Substitutions in a nanobody designed against a DUF3293 protein

The target was a DUF3293 domain-containing protein from an Opitutae bacterium.

Target sequence: MNREYFKTIFLIPKIPEFWPVEFAIITANNPMDVKLPDQENDLRNQKLFDKIRDKVFLNIVGSSPDRSHQEHSFALTCSIQEAIQIGEEFEQRAVFYVREGMLKLIECSSSKSQEMGSFEDRLLLG

Starting nanobody, numbered sequentially along the chain: QVQLVESGGGLVQAGGSLRLSCAASGSISSFNILGWYRQAPGKQRELVAVIPRGGDTDYADSVEGRSTISSDNAKNTVYLQLSSLKPEDTAVYYCNADLIDRRTRTELYDYWGQGTQVTVSS

This is the structural model for those sequences.
Amino acid sequence: MNREYFKTIFLIPKIPEFWPVEFAIITANNPMDVKLPDQENDLRNQKLFDKIRDKVFLNIVGSSPDRSHQEHSFALTCSIQEAIQIGEEFEQRAVFYVREGMLKLIECSSSKSQEMGSFEDRLLLG
Amino acid sequence: QVQLVESGGGLVQAGGSLRLSCAASGSISSFNILGWYRQAPGKQRELVAVIPRGGDTDYADSVEGRSTISSDNAKNTVYLQLSSLKPEDTAVYYCNADLIDRRTRTELYDYWGQGTQVTVSS
Repeated sequence: MNREYFKTIFLIPKIPEFWPVEFAIITANNPMDVKLPDQENDLRNQKLFDKIRDKVFLNIVGSSPDRSHQEHSFALTCSIQEAIQIGEEFEQRAVFYVREGMLKLIECSSSKSQEMGSFEDRLLLG
Repeated sequence: QVQLVESGGGLVQAGGSLRLSCAASGSISSFNILGWYRQAPGKQRELVAVIPRGGDTDYADSVEGRSTISSDNAKNTVYLQLSSLKPEDTAVYYCNADLIDRRTRTELYDYWGQGTQVTVSS
């Protein structure tokens, strides 16, 4: 599993007053952690948006601590099984999942998860 | 404002053990993520181990099964126990801590120590 996921912070322009009890943070960027040109990543994220457009979601950015690497993502209200399925469809090694404010990283191929502490400990305006 | 000072490095034979310590000038319970990184000569700095607040410890594949990260809130100290050391573990080891002020959410405060050298002889 890519260890850089464990330092991820999340950037959002406006913090909602409340979060769903369960949601995933999913991107279509950089399949299997292979960096792609921005244009290809935008096309991949458009396909993800088209898949979820009728669902409840917010735009959010997954970012390295120094903000040198950022991936446009969606905070999508869904079950853990749906999160894994979408992650696999878009060739993601892992997805983030939040339940009752606690963040975990889920490897899509194995469903193995790692607890990452409080989601709000990683949430920044931006 | 917060200072992190590593100690416990040194020269050790392959197969040996070391316990690295990181003393913080402030309370470590306030940090969101505590961790250890290392940088070998000619290589990029890499994550070794992390403790996210309220989460599980995790380790780089290269040290999994041979390392333990822990903390002592009363002493404001983070530890990294290394065992079964190999020459490829030779590096400068850095303590790291970060936090976001939940009230403002405008800044990530990211603190690094100066590092402690670990040298593993064959």

All structures were modeled, and every effect on binding is a prediction rather than a measurement.

1. The first candidate, P52E/G54N in the binder's CDR2, gave a large predicted loss. P52 had rested against target M116, while G54 grazed target M102 and G117. No reliable complex emerged, so neither substitution could be singled out.

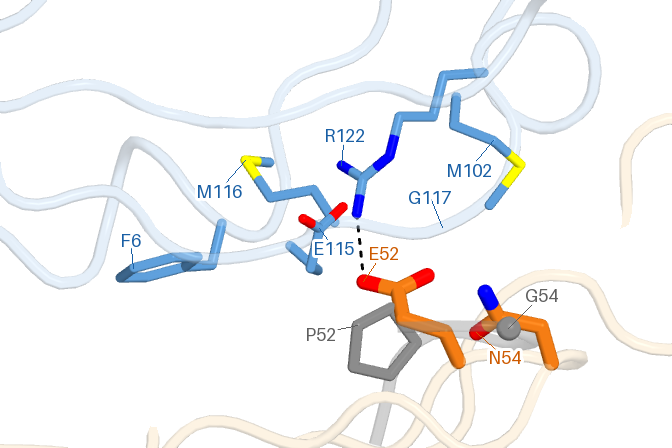
Binder P52E/G54N near target M102, M116 and G117, with old side chains gray, new ones orange and target residues blue. Only one of the repeated predictions is pictured each time, with dashes for its possible hydrogen bonds; the description keeps to bonds found in a majority of the models.

2. G54Y alone also produced a large predicted loss. The binder could not be placed with confidence, perhaps because the spot beside target M102 and G117 accommodated glycine but not a bulky ring.

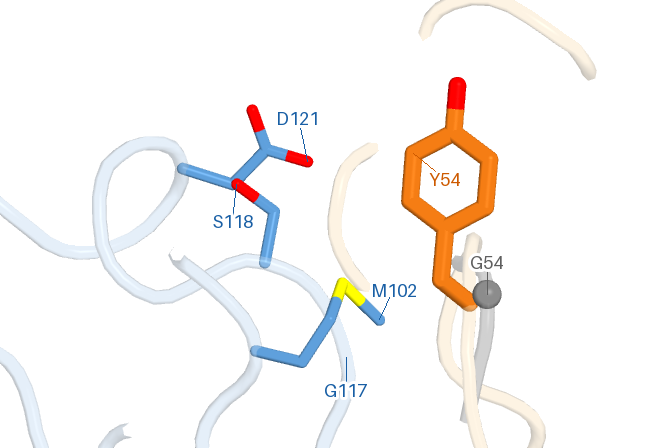
Binder G54Y with target M102, G117, S118 and D121.

3. I33W/R102S, in CDR1 and CDR3, brought a predicted loss. Tryptophan extended isoleucine's contact with target K7 to I9, R122 and the F6 backbone. Serine, however, gave up arginine's hydrogen bond to target S118, contact with E120 and salt bridge to D121. Binder R105 also lost its salt bridge to target E120, so weaker charge pairing may have outweighed the added packing.

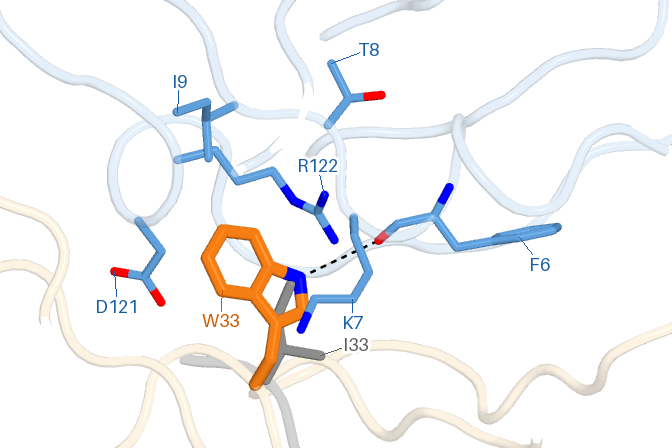
Binder I33W with target F6, K7, I9 and R122.

4. D56S/Y59D in CDR2 yielded a predicted gain and became the working design. D56 had hydrogen-bonded to target Q114 and E115, and the Y59 backbone to target R3, yet neither replacement kept a stable contact. Instead, binder framework residues E46 and L47 engaged target R3 as D58 released it, and binder I33 moved from target K7 to R122. The benefit may have come from this repositioning.

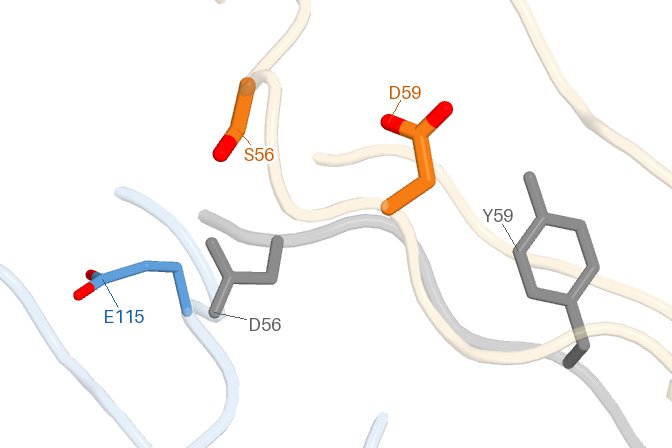
Binder D56S/Y59D near target E115, with the old binder laid onto the new pose.

5. A predicted loss followed R53D in CDR2. Arginine had formed a salt bridge with target D121, whereas aspartate only skimmed target Q114 and E115. Presenting a negative charge to this acidic surface was probably unfavorable.

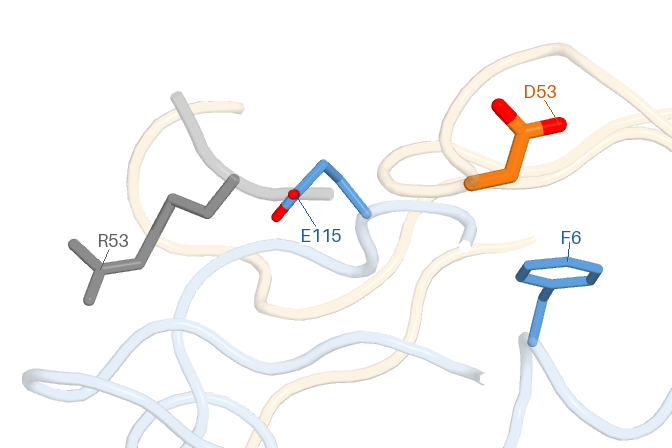
Binder R53D with target F6 and E115, the old binder overlaid on the new pose.

6. I33A/D58N, in CDR1 and CDR2, caused a large predicted loss. Alanine gave up isoleucine's packing against target R122 and scarcely reached K7. Asparagine, replacing an aspartate that lay against target E115, contacted F6 and hydrogen-bonded to the E115 backbone. Lost nonpolar bulk at binder position 33 was a plausible but unisolated cause.

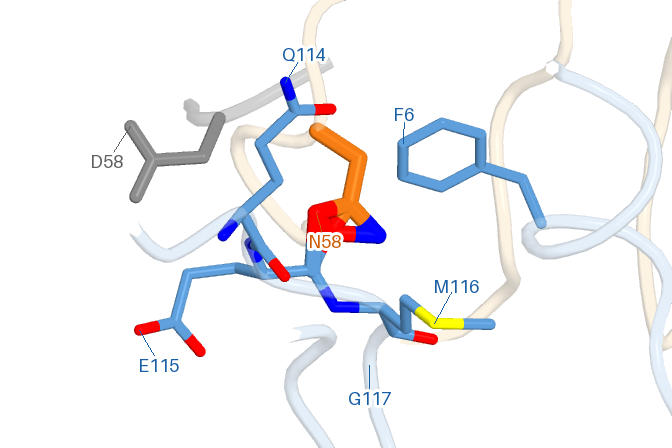
Binder D58N with target F6, Q114 and E115.

7. For N96H in CDR3, the result was a large predicted loss. Histidine failed to reproduce asparagine's hydrogen bond to target K7, and binder L108 left target I9. The lysine seemed to favor a compact hydrogen-bond acceptor here.

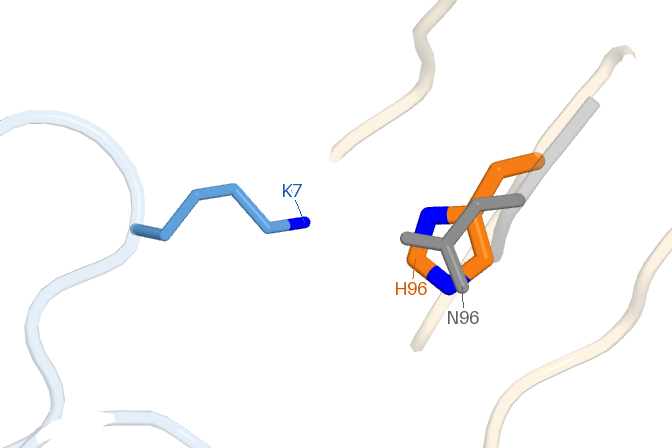
Binder N96H beside target K7.

8. R53G/L108N, in CDR2 and CDR3, led to a large predicted loss. It removed both the arginine paired with target D121 and the leucine nestled against target I9 and P65. Either could have mattered, and the model found no dependable binding arrangement.

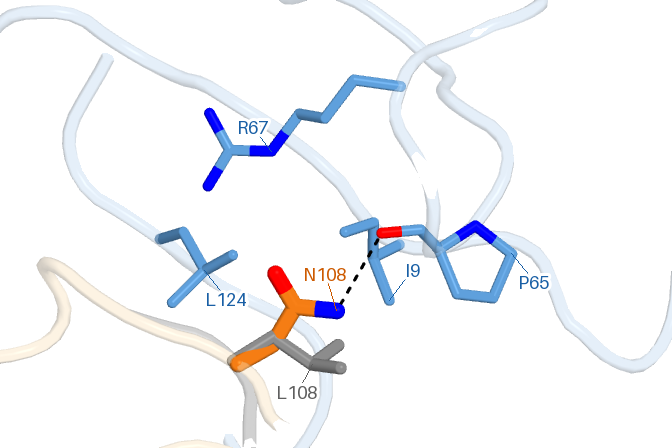
Binder L108N with target I9, P65 and L124.

9. D98L in CDR3 gave a predicted gain and was carried forward. Aspartate's salt bridge to target K7 was exchanged for leucine packing against target P65. Binder L108 also reached target L124, and binder R105 met target I15. Extending the hydrophobic patch was apparently worth more than this ion pair.

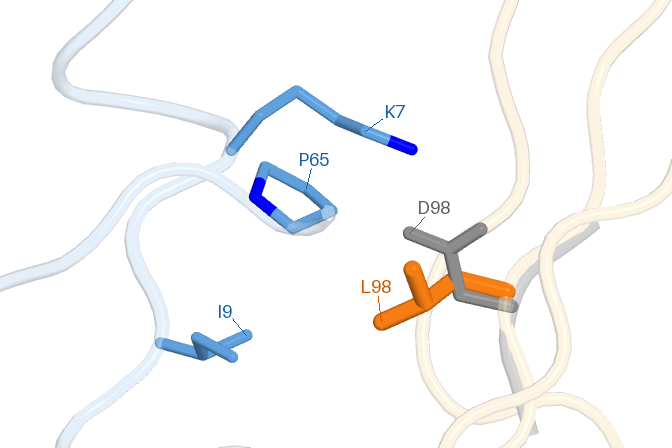
Binder D98L with target K7, I9 and P65.

10. T57P/D59Y in CDR2 resulted in a large predicted loss. T57 had made no lasting contact, and proline only brushed target Q114. Position 59 traded a marginal contact with Q114 for a backbone hydrogen bond to target R3. Meanwhile, binder L47 lost its contacts with target R3 and K7, and binder V50 left K7, suggesting a shift in the framework's position.

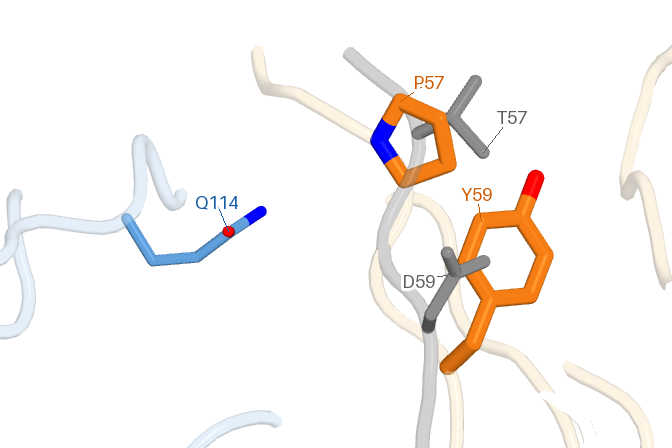
Binder T57P/D59Y near target Q114.

11. With D58Y in CDR2 came a predicted loss. Tyrosine settled against target F6, which aspartate had only grazed, but binder L47 and V50 withdrew from target K7. New contacts to that lysine from binder I33 and D110 apparently did not compensate.

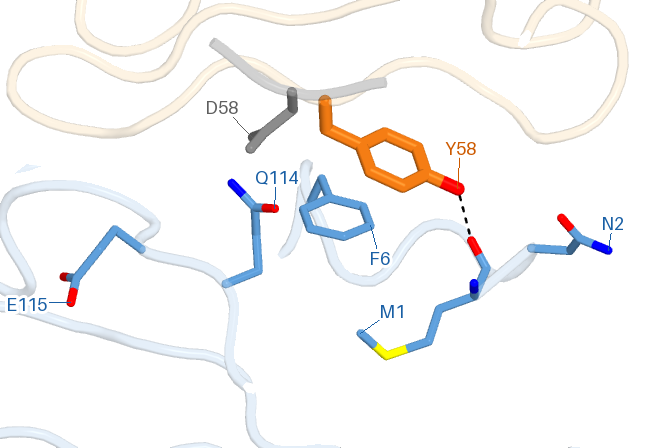
Binder D58Y with target F6, Q114 and E115.

12. R53S/D59Y in CDR2 showed a large predicted loss. Serine reduced the salt bridge with target D121 to a hydrogen bond, while position 59 stayed marginal beside target Q114. Binder L47 and V50 again left target K7. Either the missing charge or the restored tyrosine could have been responsible.

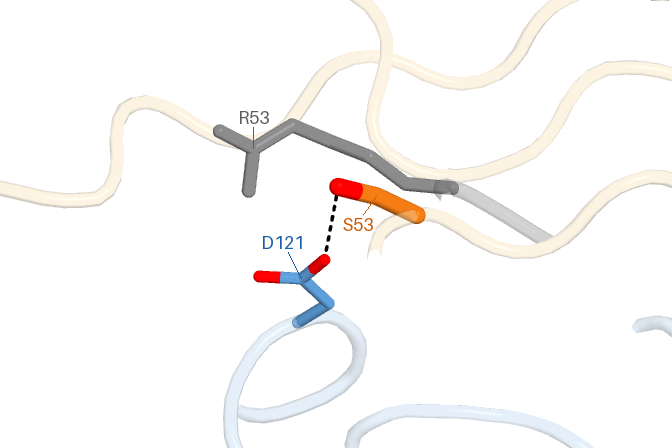
Binder R53S beside target D121.

13. Another pairing, D59Y/R105F, incurred a large predicted loss. In CDR3, phenylalanine preserved arginine's packing with target I15, E120 and L123 and its backbone bond to L125, but not its hydrogen bond to the E120 backbone. Y59 hardly reached target R3, and binder L47 and V50 again disengaged, so the cost could not be assigned to R105F.

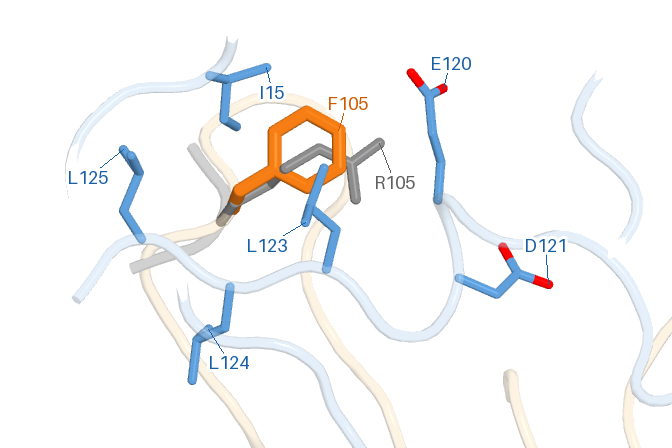
Binder R105F with target I15, E120, L123 and L125.

14. R53M/T104I, in CDR2 and CDR3, gave a large predicted loss. No trustworthy complex was obtained. T104 had been peripheral, just touching target L125, so methionine's inability to form a salt bridge with target D121 was the likelier explanation.

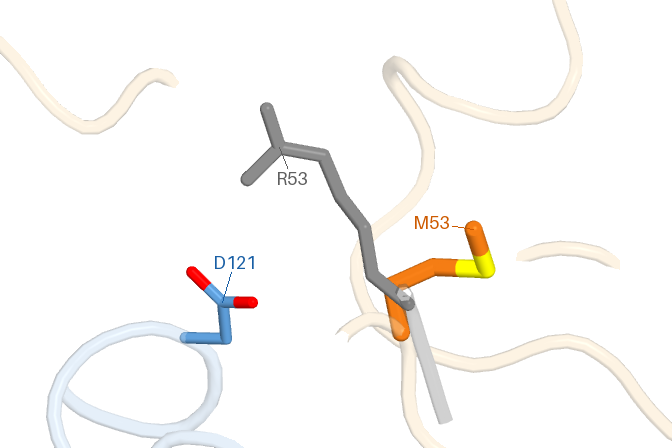
Binder R53M beside target D121.

15. D59Y/I100V also ended in a large predicted loss. The shorter valine in CDR3 kept contact with target L124 but exchanged R122 for D121. The Y59 backbone bonded to target R3, while binder L47 lost R3 and K7. Every candidate restoring Y59 had fared poorly, which implicated the tyrosine, although it was never tested alone.

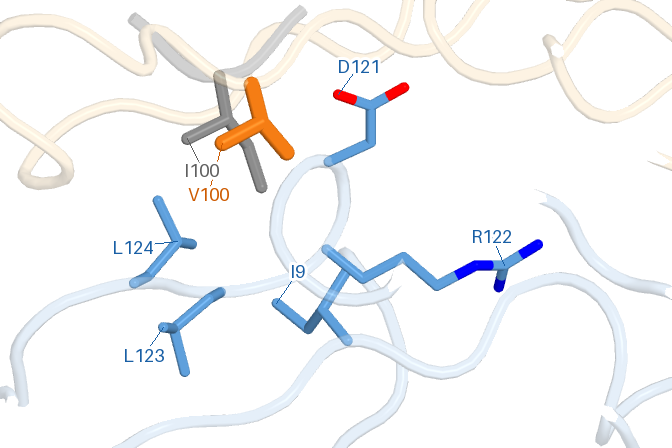
Binder I100V with target D121, R122 and L124.

16. P52K/N96L, in CDR2 and CDR3, produced a large predicted loss. Lysine placed a charge where proline had met target M116 and G117, and leucine could not accept asparagine's hydrogen bond from target K7. Both changes were plausibly harmful, but the modeled complex was too uncertain to separate them.

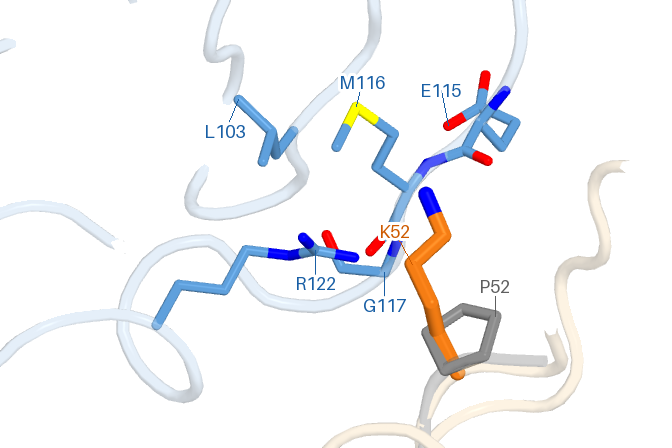
Binder P52K near target M116 and G117, with the variant laid onto the earlier design's pose.

17. N32S in CDR1 gave a predicted loss. Like asparagine, serine lay against target D121 and hydrogen-bonded to its backbone, and binder I33 gained contact with target K7. These contacts did not explain the decline.

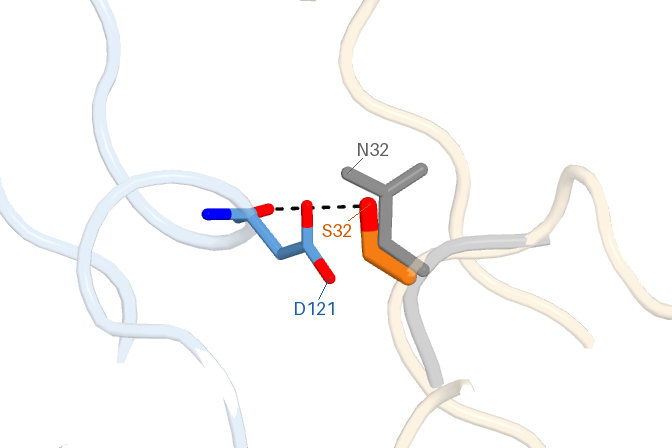
Binder N32S beside target D121.

18. P52M/D58W in CDR2 delivered a predicted gain and became the working design. Methionine kept proline's contact with target M116, though not G117. Tryptophan replaced aspartate's glancing contacts with packing against target F6 and a hydrogen bond to Q114. Binder L47 lost its bond to target R3 and binder V50 left target K7, so neither contact appeared essential. Unlike with D58Y, L47 stayed against K7. The shares of the two substitutions remained unresolved.

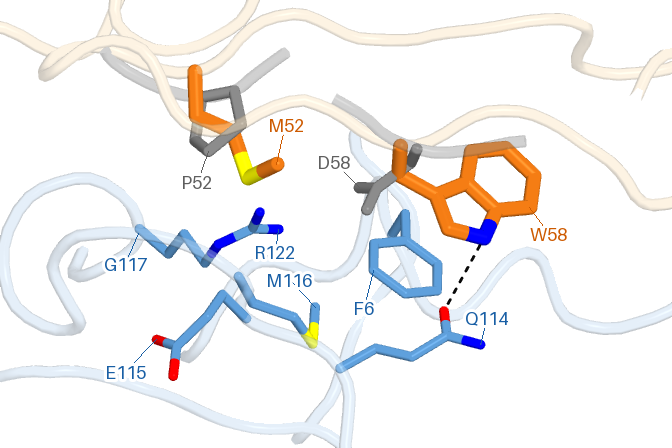
Binder P52M/D58W with target F6, Q114, M116 and G117.

The best design carried P52M/D56S/D58W/Y59D/D98L. It showed a large predicted gain over the start and had a confidently modeled interface.

Final sequence: QVQLVESGGGLVQAGGSLRLSCAASGSISSFNILGWYRQAPGKQRELVAVIMRGGSTWDADSVEGRSTISSDNAKNTVYLQLSSLKPEDTAVYYCNALLIDRRTRTELYDYWGQGTQVTVSS

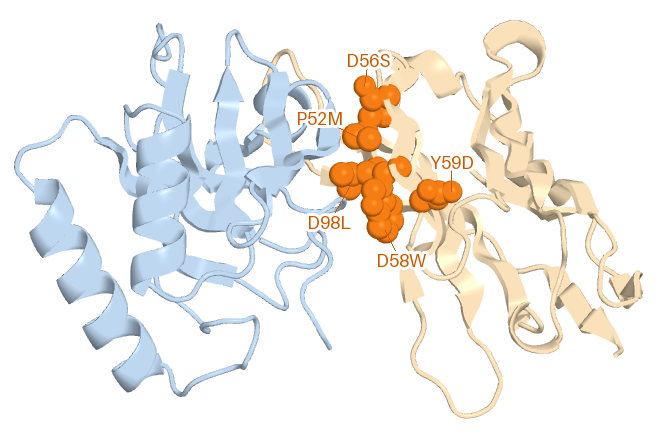
The final complex, with the target pale blue, the binder pale orange and side chains differing from the start as orange spheres.

Overall, the predictions favored a binder that combined positive charge near the target's acidic helical residues with nonpolar cover nearby. Target D121 was held by binder R53 and R102, with N32 bonding to its backbone, while binder R105 engaged target E120, L123 and L125. Hydrophobic side chains at binder 98, 100 and 108 covered target I9, P65 and L124. Target K7 was met by the small polar binder N96, together with framework Y37 and L47. Methionine at binder 52 and tryptophan at 58, introduced together, suited target M116, F6 and Q114.

The predictions disfavored removing the positive charge at binder 53, adding bulk at 54, replacing the asparagines at 32 or 96, and tyrosine at 58. Less certainly, they also argued against charged residues at 52 and a return to tyrosine at 59.